Editing a nanobody against 5-proFAR isomerase

The target is a bacterial 5-proFAR isomerase: MEFRPCIDIHNGKVKQIVGGSLKDAGDQATENFVAEQDAAYFAKLYQKEGIKGGHIILLNPVSSEYYKATREQAEHALRAYPGGLQIGGGVTAENAKEFLDAGASHVIVTSYVFRDGKINYDNLKRLKAAVGREHLVLDLSCRKKEDTYYIVTDRWQKFTDEEVSTVLLDELSSYCDEFLIHAVDVEGKAKGIEKELVKMLGEWGKIPVTYAGGVGSFEDLLELKKLGNNRLNVTIGSALDLFGGPMAYDKVLQYMKKE

The starting nanobody, numbered sequentially like the target, is: QVQLQESGGGLVQAGGSLRLSCAASGQLSSIKAMGWFRQAPGKEREFVALIQLKYGIKYYADSVQGRFTISRDNAETTVYLQMNSLKPEDTAVYYCAADETFSYYFDDPKVYWGQGTQVTVSS

Computed backbone of the complex, before any changes:
């Protein structure tokens, strides 16, 4: 299990967004905390500890008047830690290489590879051709609906017809280097993990999977390790003391070293 | 066992400035963050600013970002809120908070609160 930290950027600032406020439909989110420190500060903090595979998320859509400021923050962070961070938010085949050239290890894609609630394989192939599978992460963020985990898009507001299943993971694994799986219903809440999702991901385990959502304690980390067959990496966001949460960053690092 | 004393509130014209202070005393070794919240009449208490004590990372609500600055003294026992470009909508009771395990949620019983200081911004 590896620790994969995050840097969320909204309106040109590093922000911590509470998952329970996913009712936000615009740039005036109910996010509570805007950091004074820039994204490069956090990138350097992670580099100091040699942490790789963390991710930057651009929370403004490309059409936003704030997108340029948000992207500029992200590019400064990528330059601060070349090859150390992944980046997502508005990624297309046309812009993906720009992020890699700026220093990202991978680009993370969500909406670009969905059309009419289904996977857009033409766009997926365009991305693979543009950057190679070794630089591509598929974000399969999901919400539970009638006991099934469906992929969601459009900043987690729109259900697709695609479920997170071992069949889908097998099919998509030839297109990417890693899956990023946000458990949206528990994201930012520190109220425990999505246990059935974690079990399925751990049983599958064929390429790296990073799980995000609901980790608020070291007990949650132990459960993630057990249920995930020690095959899942973890993103801890709002629960870290860096972002105002109860889990000490240095204790998380110590925990990961002792495995 | 943590006691918080706010000061510096008052009446100010729109566009003006105030500096709030919060002196902390008692058993401070377990406190990981200190900050400011506010409550306007008929509204719920809302986050304003905080400082994470170990790393010095500072956070602000969107509504005050760029206008308010949180800081602390060298002894790390007093936290300040410099409030600039004040608006009538900043009128509220401002509460100092200290948190052993900082939470987004006000319902955590490990949060210590001051008594509050009134800030009134006239138009």
């Amino acid at each position: 299990m590896e620790f994969r930290p995050c840097i969320d950027i909204h309106n040109g600032k590093v922000k911590q967004i509470v998952g329970g406020s996913l009712k936000d439909a615009g740039d005036q989110a109910t996010e509570n905390f805007v950091a004074e420190q820039d994204a490069a500060y956090f990138a350097k903090l992670y580099q100091k500890e040699g942490i790789k595979g963390g991710h930057i998320i651009l929370l403004n859509p490309v059409s936003s008047e704030y997108y340029k400021a948000t992207r500029e923050q992200a590019e400064h962070a990528l330059r601060a830690y070349p090859g150390g961070l992944q980046i997502g938010g508005g990624v297309t085949a046309e812009n993906a290489k720009e992020f890699l050239d700026a220093g990202a290890s991978h680009v993370i894609v969500t909406s670009y590879v969905f059309r009419d609630g289904k996977i857009n394989y033409d766009n997926l192939k365009r991305l693979k051709a543009a950057v190679g599978r070794e630089h591509l992460v598929l974000d399969l963020s999901c919400r539970k609906k009638e006991d099934t985990y469906y992929i969601v898009t459009d900043r987690w507001q729109k259900f697709t017809d695609e479920e997170v299943s071992t069949v889908l993971l097998d099919e998509l694994s030839s297109y990417c280097d890693e899956f990023l799986i946000h458990a949206v219903d528990v994201e930012g809440k520190a109220k425990g993990i999505e246990k059935e999702l974690v079990k399925m991901l751990g049983e599958w385990g064929k390429i790296p999977v990073t799980y995000a959502g609901g980790v608020g304690s070291f007990e949650d980390l132990l459960e993630l390790k057990k249920l995930g067959n020690n095959r899942l990496n973890v993103t801890i966001g709002s629960a870290l003391d860096l972002f105002g949460g109860p889990m000490a960053y240095d204790k998380v690092l110590q925990y990961m070293k002792k495995e | 066992q943590v006691q918080l004393q706010e000061s510096g509130g008052g009446l100010v014209q729109a566009g003006g400035s105030l500096r709030l202070s919060c002196a902390a005393s008692g058993q401070l070794s377990s406190i990981k963050a200190m900050g400011w919240f506010r409550q306007a009449p008929g509204k719920e208490r809302e986050f304003v600013a905080l400082i994470q004590l170990k790393y010095g990372i500072k956070y602000y609500a969107d509504s005050v970002q760029g206008r308010f600055t949180i800081s602390r003294d060298n002894a790390e026992t007093t936290v300040y809120l410099q409030m600039n470009s004040l608006k009538p909508e900043d009128t509220a009771v401002y509460y100092c908070a200290a948190d052993e395990t900082f939470s987004y949620y006000f319902d955590d019983p490990k949060v210590y609160w001051g008594q509050g200081t009134q800030v009134t911004v006239s138009s």

All structures and outcomes here come from computation, so ahead and behind refer to predicted interface quality rather than measured affinity.

What does Y105Q do to the starting nanobody? Y105, in CDR3, only grazes target V18. The design comes out ahead in the prediction and becomes the parent sequence, on which further edits are made. Q105 has no lasting contact with the target, and binder T101 loses its packing on target P246. The tyrosine seems dispensable, but the contacts do not explain the gain.

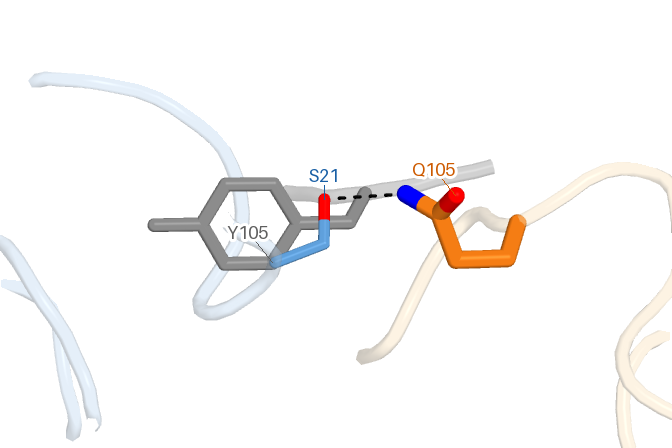
Y105Q near target S21, with the old binder laid onto the new pose, the old side chain in gray, the new one in orange and the target in blue. Here and below, any dashes link polar atoms that lie close in one sampled model; the discussion ignores those that don't recur across predictions.

How does K58N/F102L compare with this parent? K58, in CDR2, holds target E36 through packing, a salt bridge and a backbone-to-backbone hydrogen bond, and its backbone also bonds to Q37. F102, in CDR3, lies against target loop residues D241, G244, G245 and P246. In the prediction this pair comes out behind and is dropped. L102 keeps the same partners. N58 still packs and hydrogen-bonds with E36, but the salt bridge and the Q37 bond are gone. Losing a positive charge beside a glutamate is the likelier cause, although neither edit is tested alone.

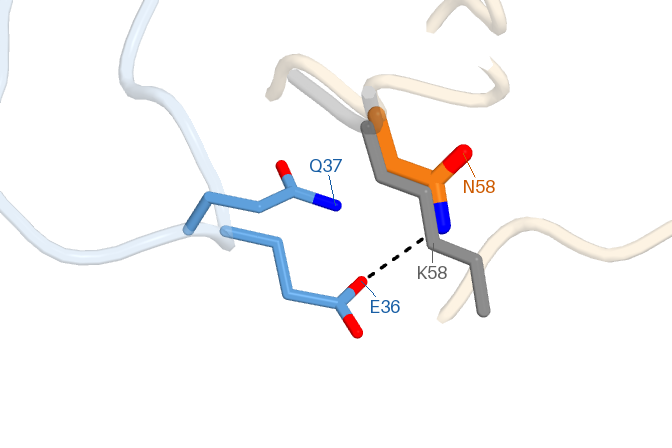
K58N beside target E36 and Q37.

What about Q52L/F102S? Q52, in CDR2, brushes target D241, while F102 covers the loop just described. This design comes out ahead in the prediction, and both edits join the parent sequence. L52 packs on target L242, and the small S102 keeps contact with G244 and G245. Pairing two leucines plausibly helps by burying nonpolar surface, and the loop apparently needs no aromatic ring at binder position 102, but the credit cannot be divided.

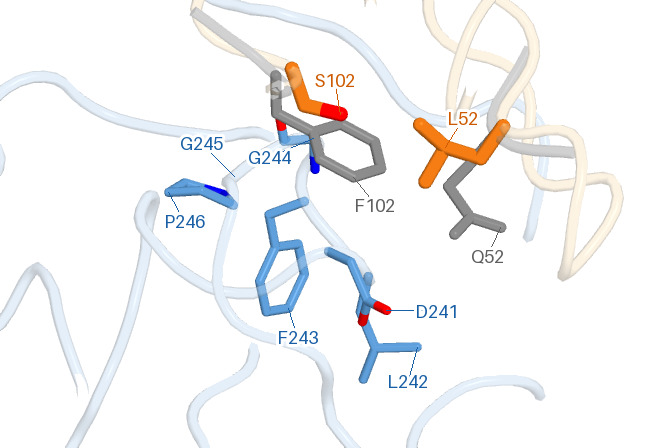
Q52L and F102S along the target loop from D241 to P246.

What happens with Y55M/Y59I/Y104M? In CDR2, Y55 packs on target L242, and Y59 rests on target F33, V34, A35 and F243 while hydrogen-bonding to the L242 backbone. Y104, in CDR3, contacts target F33 and G244. The prediction puts this design far behind, and the parent sequence stands. No reliable pose emerges, so there are no new contacts to read. Flexible methionine and branched isoleucine may be poor substitutes for flat rings, but three simultaneous edits hide which loss matters.

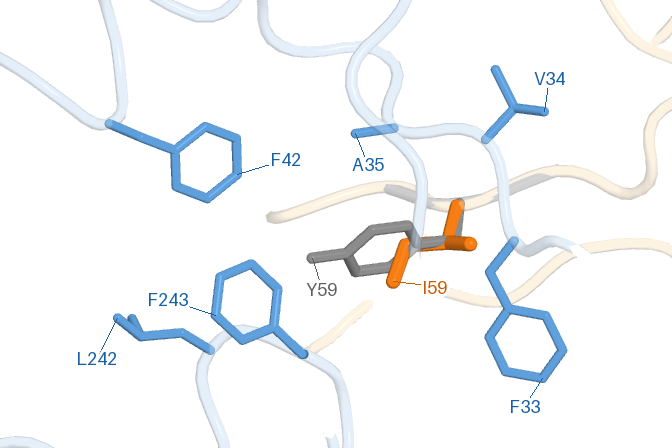
Y59I laid onto the earlier pose, among target F33, V34, A35, F42, L242 and F243.

How does L52I/S103R/Y104F fare? L52 packs on target L242, S103 in CDR3 just reaches target G244, and Y104 lies on target F33 and G244. The trio comes out ahead in the prediction and is carried forward. R103 forms a backbone-to-backbone hydrogen bond with G244 and packs on P246, and binder Y59 gains packing on L242. Meanwhile I52 only skims the target loop, and F104 has no persistent contact. The closer fit at position 103 may outweigh those losses, though its hydrogen bond uses the main chain and does not show a need for arginine's charge.

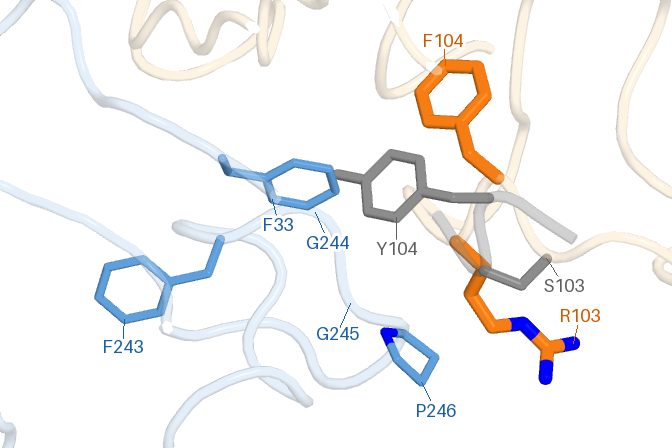
S103R and Y104F near target F33 and the loop from F243 to P246.

Where does Y55M/K58E land? In the current parent, Y55 packs on target L242 and Y249, and K58 retains its salt bridge to target E36 and its backbone bonds to E36 and Q37. This design comes out far behind in the prediction and is set aside. The complex cannot be modelled with confidence. A glutamate at 58 would face another negative charge, and methionine at 55 lacks the ring's broad surface, so either edit could be responsible.

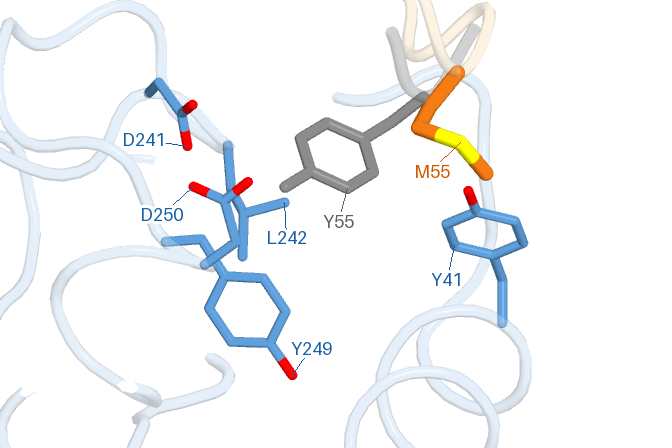
Y55M laid onto the earlier pose, near target Y41, D241, L242, Y249 and D250.

What is the effect of Y55L/S102A? Y55 sits against target L242 and Y249, and S102 packs on target G244 with a backbone-to-backbone hydrogen bond to G245. Far behind is where this pair comes out in the prediction, so neither edit is kept. L55 makes only glancing contact with target Y41 and L242. A102 stays on G244 without the G245 bond, and binder T101 picks up packing on P246. The thinner contact at 55 suggests that being hydrophobic is not enough there, although the lost bond could also contribute.

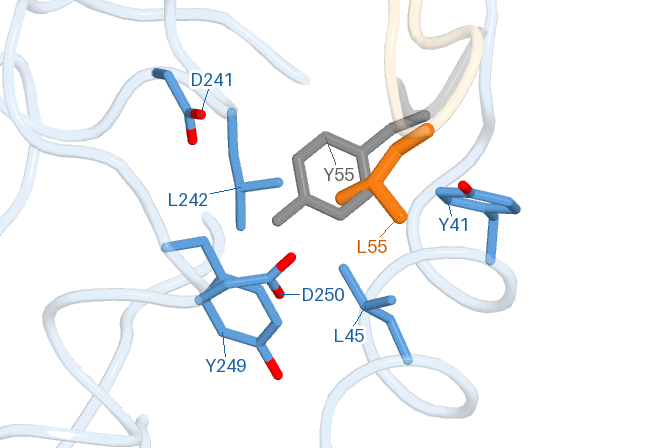
Y55L among target Y41, L45, D241, L242, Y249 and D250.

What follows from A33V/Y59F/E100N/S102N? Binder A33, in CDR1, and E100, in CDR3, have no regular target partners. Y59 packs on target F33, A35, L242 and F243 and bonds to the L242 backbone, while S102 holds target G244 and G245. Together the edits come out ahead in the prediction, and all enter the parent sequence. F59 cannot make the hydroxyl's bond but packs on target F33, V34, A35 and F243. Binder V33 grazes target G244, N100 stays clear, and N102 lightly touches S238, G244 and G245. The unedited Y55 gains a hydrogen bond to target D241. A subtle resettling of the interface may explain the improvement, with no single edit identifiable as its source.

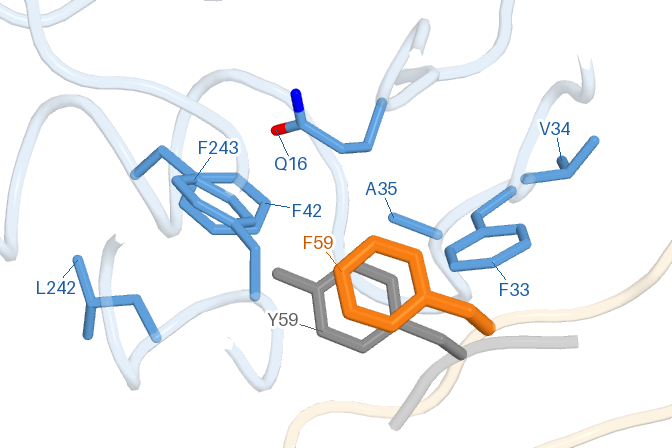
Y59F among target Q16, F33, V34, A35, F42, L242 and F243.

Does S30G/L53F/F59Y change the picture? Neither S30 in CDR1 nor L53 in CDR2 engages the target steadily, and F59 lies on target F33, V34, A35 and F243. The design comes out about level in the prediction, leaving the parent sequence in place. G30 and F53 remain out of contact. Y59 keeps the ring's partners and restores the bond to the L242 backbone, and binder I52 now packs on L242. Unless the edits offset one another, the ring at 59 seems to matter more than its hydroxyl.

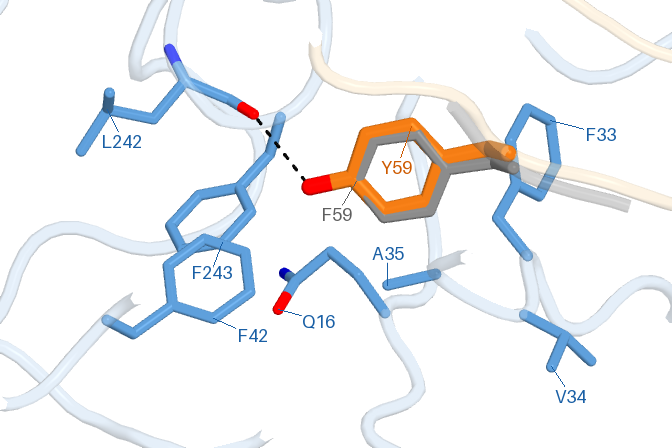
F59Y among target Q16, F33, V34, A35, F42, L242 and F243.

What does L28T do by itself? L28 lies in CDR1 and has no stable contact with the target. The prediction shows essentially a tie, and the edit is not adopted. T28 finds no partner either. Trading a nonpolar side chain for a smaller polar one probably matters little away from the interface.

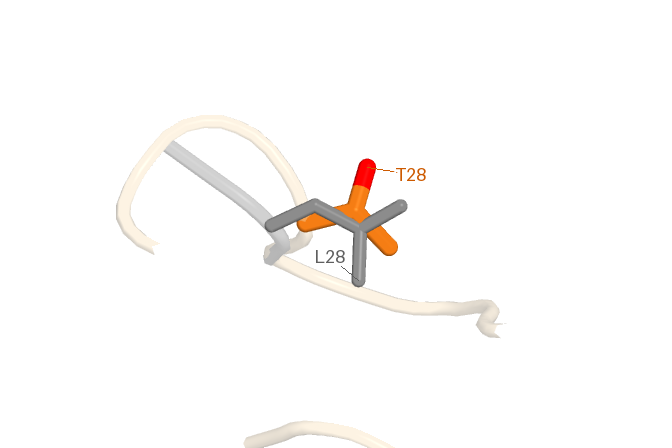
L28T, with no target residue near enough to draw.

How does I52L/F59Y/N102G turn out? I52 skims target D241 through G244, F59 packs on target F33, V34, A35 and F243, and N102 brushes target S238, G244 and G245. This combination comes out behind in the prediction and is discarded. L52 packs on L242, Y59 regains its bond to the L242 backbone but loses V34, and G102 lightly touches G244 through P246. Both L52 and Y59 have appeared in designs that did well, so glycine may be loosening CDR3. The contacts do not settle this, and added packing or hydrogen bonds clearly do not guarantee a predicted gain.

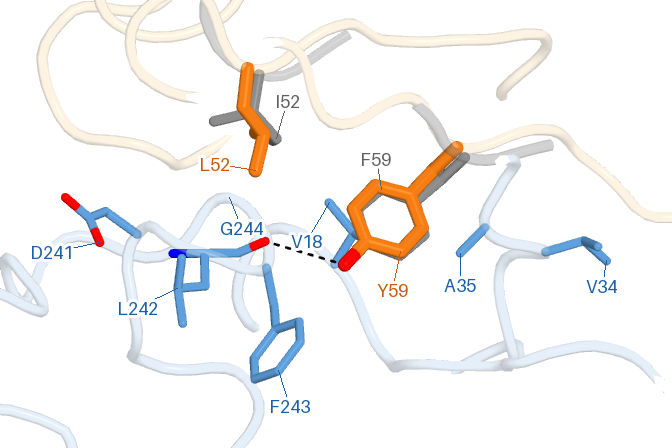
I52L and F59Y near target V18, V34, A35 and D241 through G244.

What does Y55N do as a lone edit? Y55 packs on target D241 and L242 and hydrogen-bonds to D241. The design comes out far behind in the prediction, and tyrosine stays. No trustworthy pose is found, and this time the loss belongs to position 55 alone. Asparagine can form hydrogen bonds, but it probably lacks the reach and surface to do tyrosine's job.

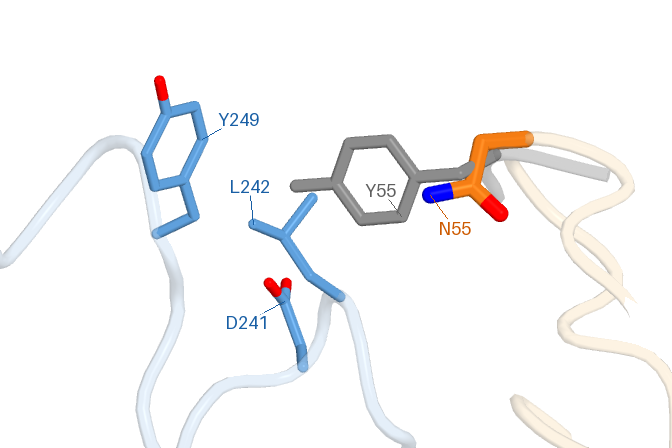
Y55N laid onto the earlier pose, beside target D241, L242 and Y249.

What about L50I/Y55I/F104Y? L50, in CDR2, packs on target F33, Y55 engages target D241 and L242, and F104 just touches target L22. In the prediction these edits come out far behind, and none is retained. The placement of the nanobody is too uncertain to yield contacts. Y104 was present in earlier parents, making it a less likely cause. Short, branched isoleucine at 55 fits the pattern of losses there, though L50I may add to it.

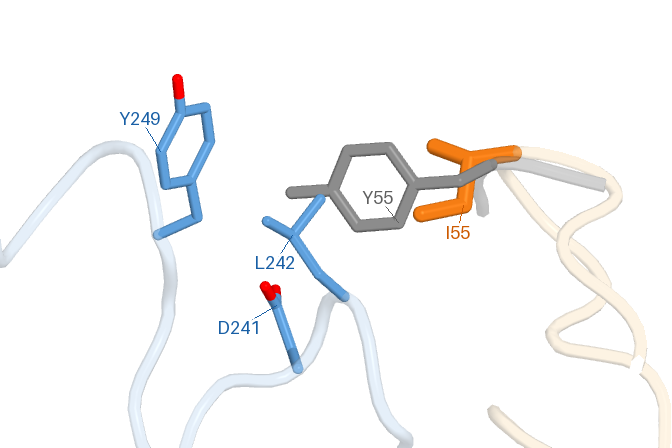
Y55I laid onto the earlier pose, beside target D241, L242 and Y249.

How does Y55R perform? The tyrosine it replaces lies against target D241 and L242 and hydrogen-bonds to the aspartate. This single edit comes out far behind in the prediction, so the parent sequence is unchanged. There is no dependable pose. Arginine could in principle pair with D241, but length and complementary charge apparently cannot stand in for a rigid ring beside L242.

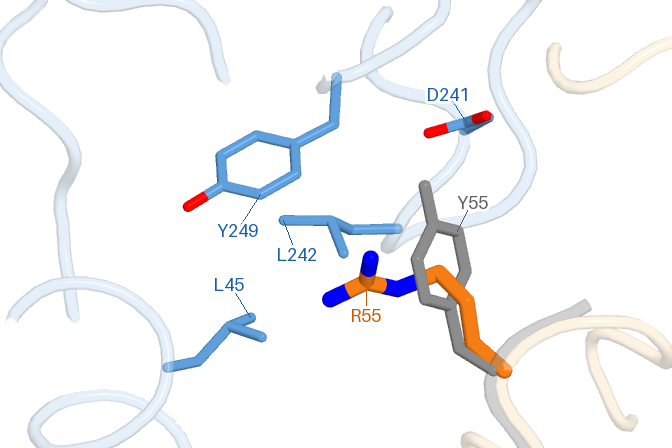
Y55R laid onto the earlier pose, near target L45, D241, L242 and Y249.

What results from L50F/I52F/Y55K/N102S? L50 rests on target F33, I52 grazes target D241 through G244, Y55 holds D241 and L242, and N102 skims S238, G244 and G245. The prediction has this design coming out far behind, and it goes no further. Again no confident arrangement appears. Lysine at 55 may share arginine's shortcoming, and the two added rings could crowd the interface, but these effects cannot be separated. S102 has been accommodated before.

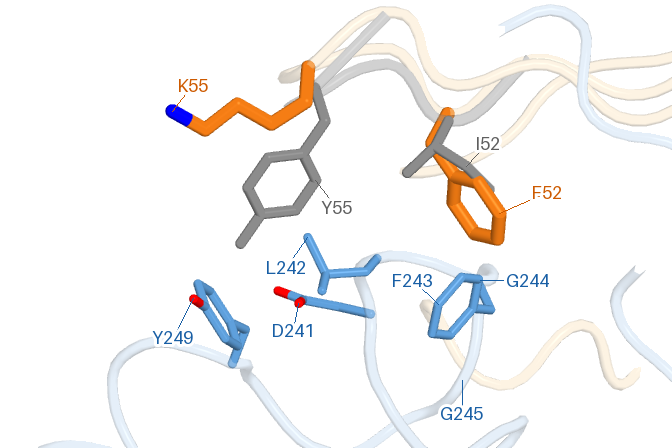
Y55K and I52F laid onto the earlier pose, near target D241 through G245 and Y249.

How does V33G/K58Y/N102H compare? Binder V33 grazes target G244, K58 makes its salt bridge and backbone bonds at target E36 and Q37, and N102 brushes target S238, G244 and G245. The design comes out far behind in the prediction and is not kept. The nanobody adopts a different pose, in which G33 and Y58 have no steady partners, while H102 packs on target L242 and bonds through its backbone to target Y41. Losing the lysine's anchorage may permit the shift, which would fit the other losses involving position 58, but the other edits could share the blame.

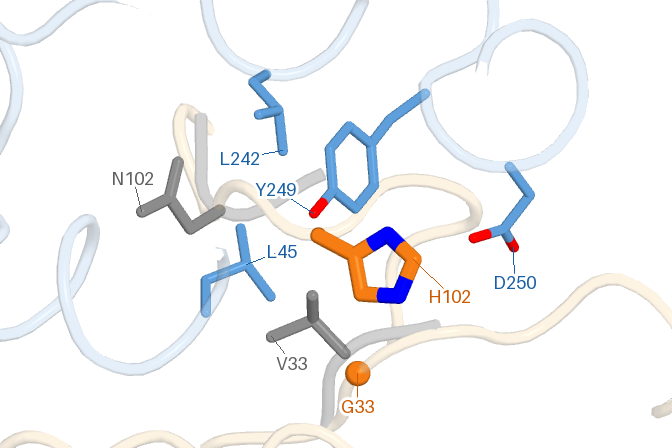
N102H and V33G, with the old binder laid onto the new pose, near target L45, L242, Y249 and D250.

The best design overall is the parent sequence established by A33V/Y59F/E100N/S102N. Relative to the start it carries A33V/Q52I/Y59F/E100N/F102N/S103R/Y104F/Y105Q, and it comes out far ahead in the prediction, with a confidently modelled interface.

Its sequence is: QVQLQESGGGLVQAGGSLRLSCAASGQLSSIKVMGWFRQAPGKEREFVALIILKYGIKFYADSVQGRFTISRDNAETTVYLQMNSLKPEDTAVYYCAADNTNRFQFDDPKVYWGQGTQVTVSS

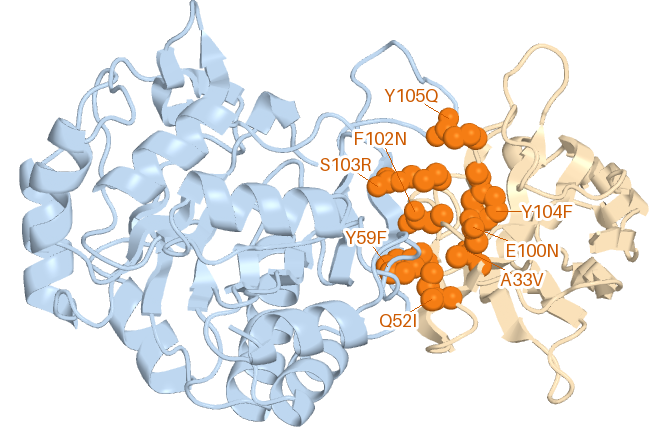
The whole final complex, with the target in pale blue, the binder in pale orange and side chains that differ from the start as orange spheres.

For this target, the predictions favor an interface carried by CDR2 and the nearby framework. The clearest preference is tyrosine at binder position 55, packing on target D241 and L242 and hydrogen-bonding to D241. Lysine appears to suit 58, opposite target E36, and an aromatic ring suits 59, over target F33 through A35 and F243, with the hydroxyl optional.

Other contacts in the best model are never varied alone, so their preferences are less certain. Binder K54 pairs with target D241 and D250, and binder D62 with target K15. Nonpolar I57 packs on target Q37, Y41, F42 and L242, while binder F47 and L50 cover target F33 and binder F37 meets target L22. Binder G56 and Y60 hydrogen-bond along the target's V34 to Q37 stretch, and binder Q65 packs on V34.

The predictions leave more room for change in CDR3, where the favored designs have a small polar residue at 102, and at binder positions away from the target, such as 28. They argue against replacing Y55 with the aliphatic, polar or positively charged side chains tried here and, less firmly, against giving up the positive charge at 58.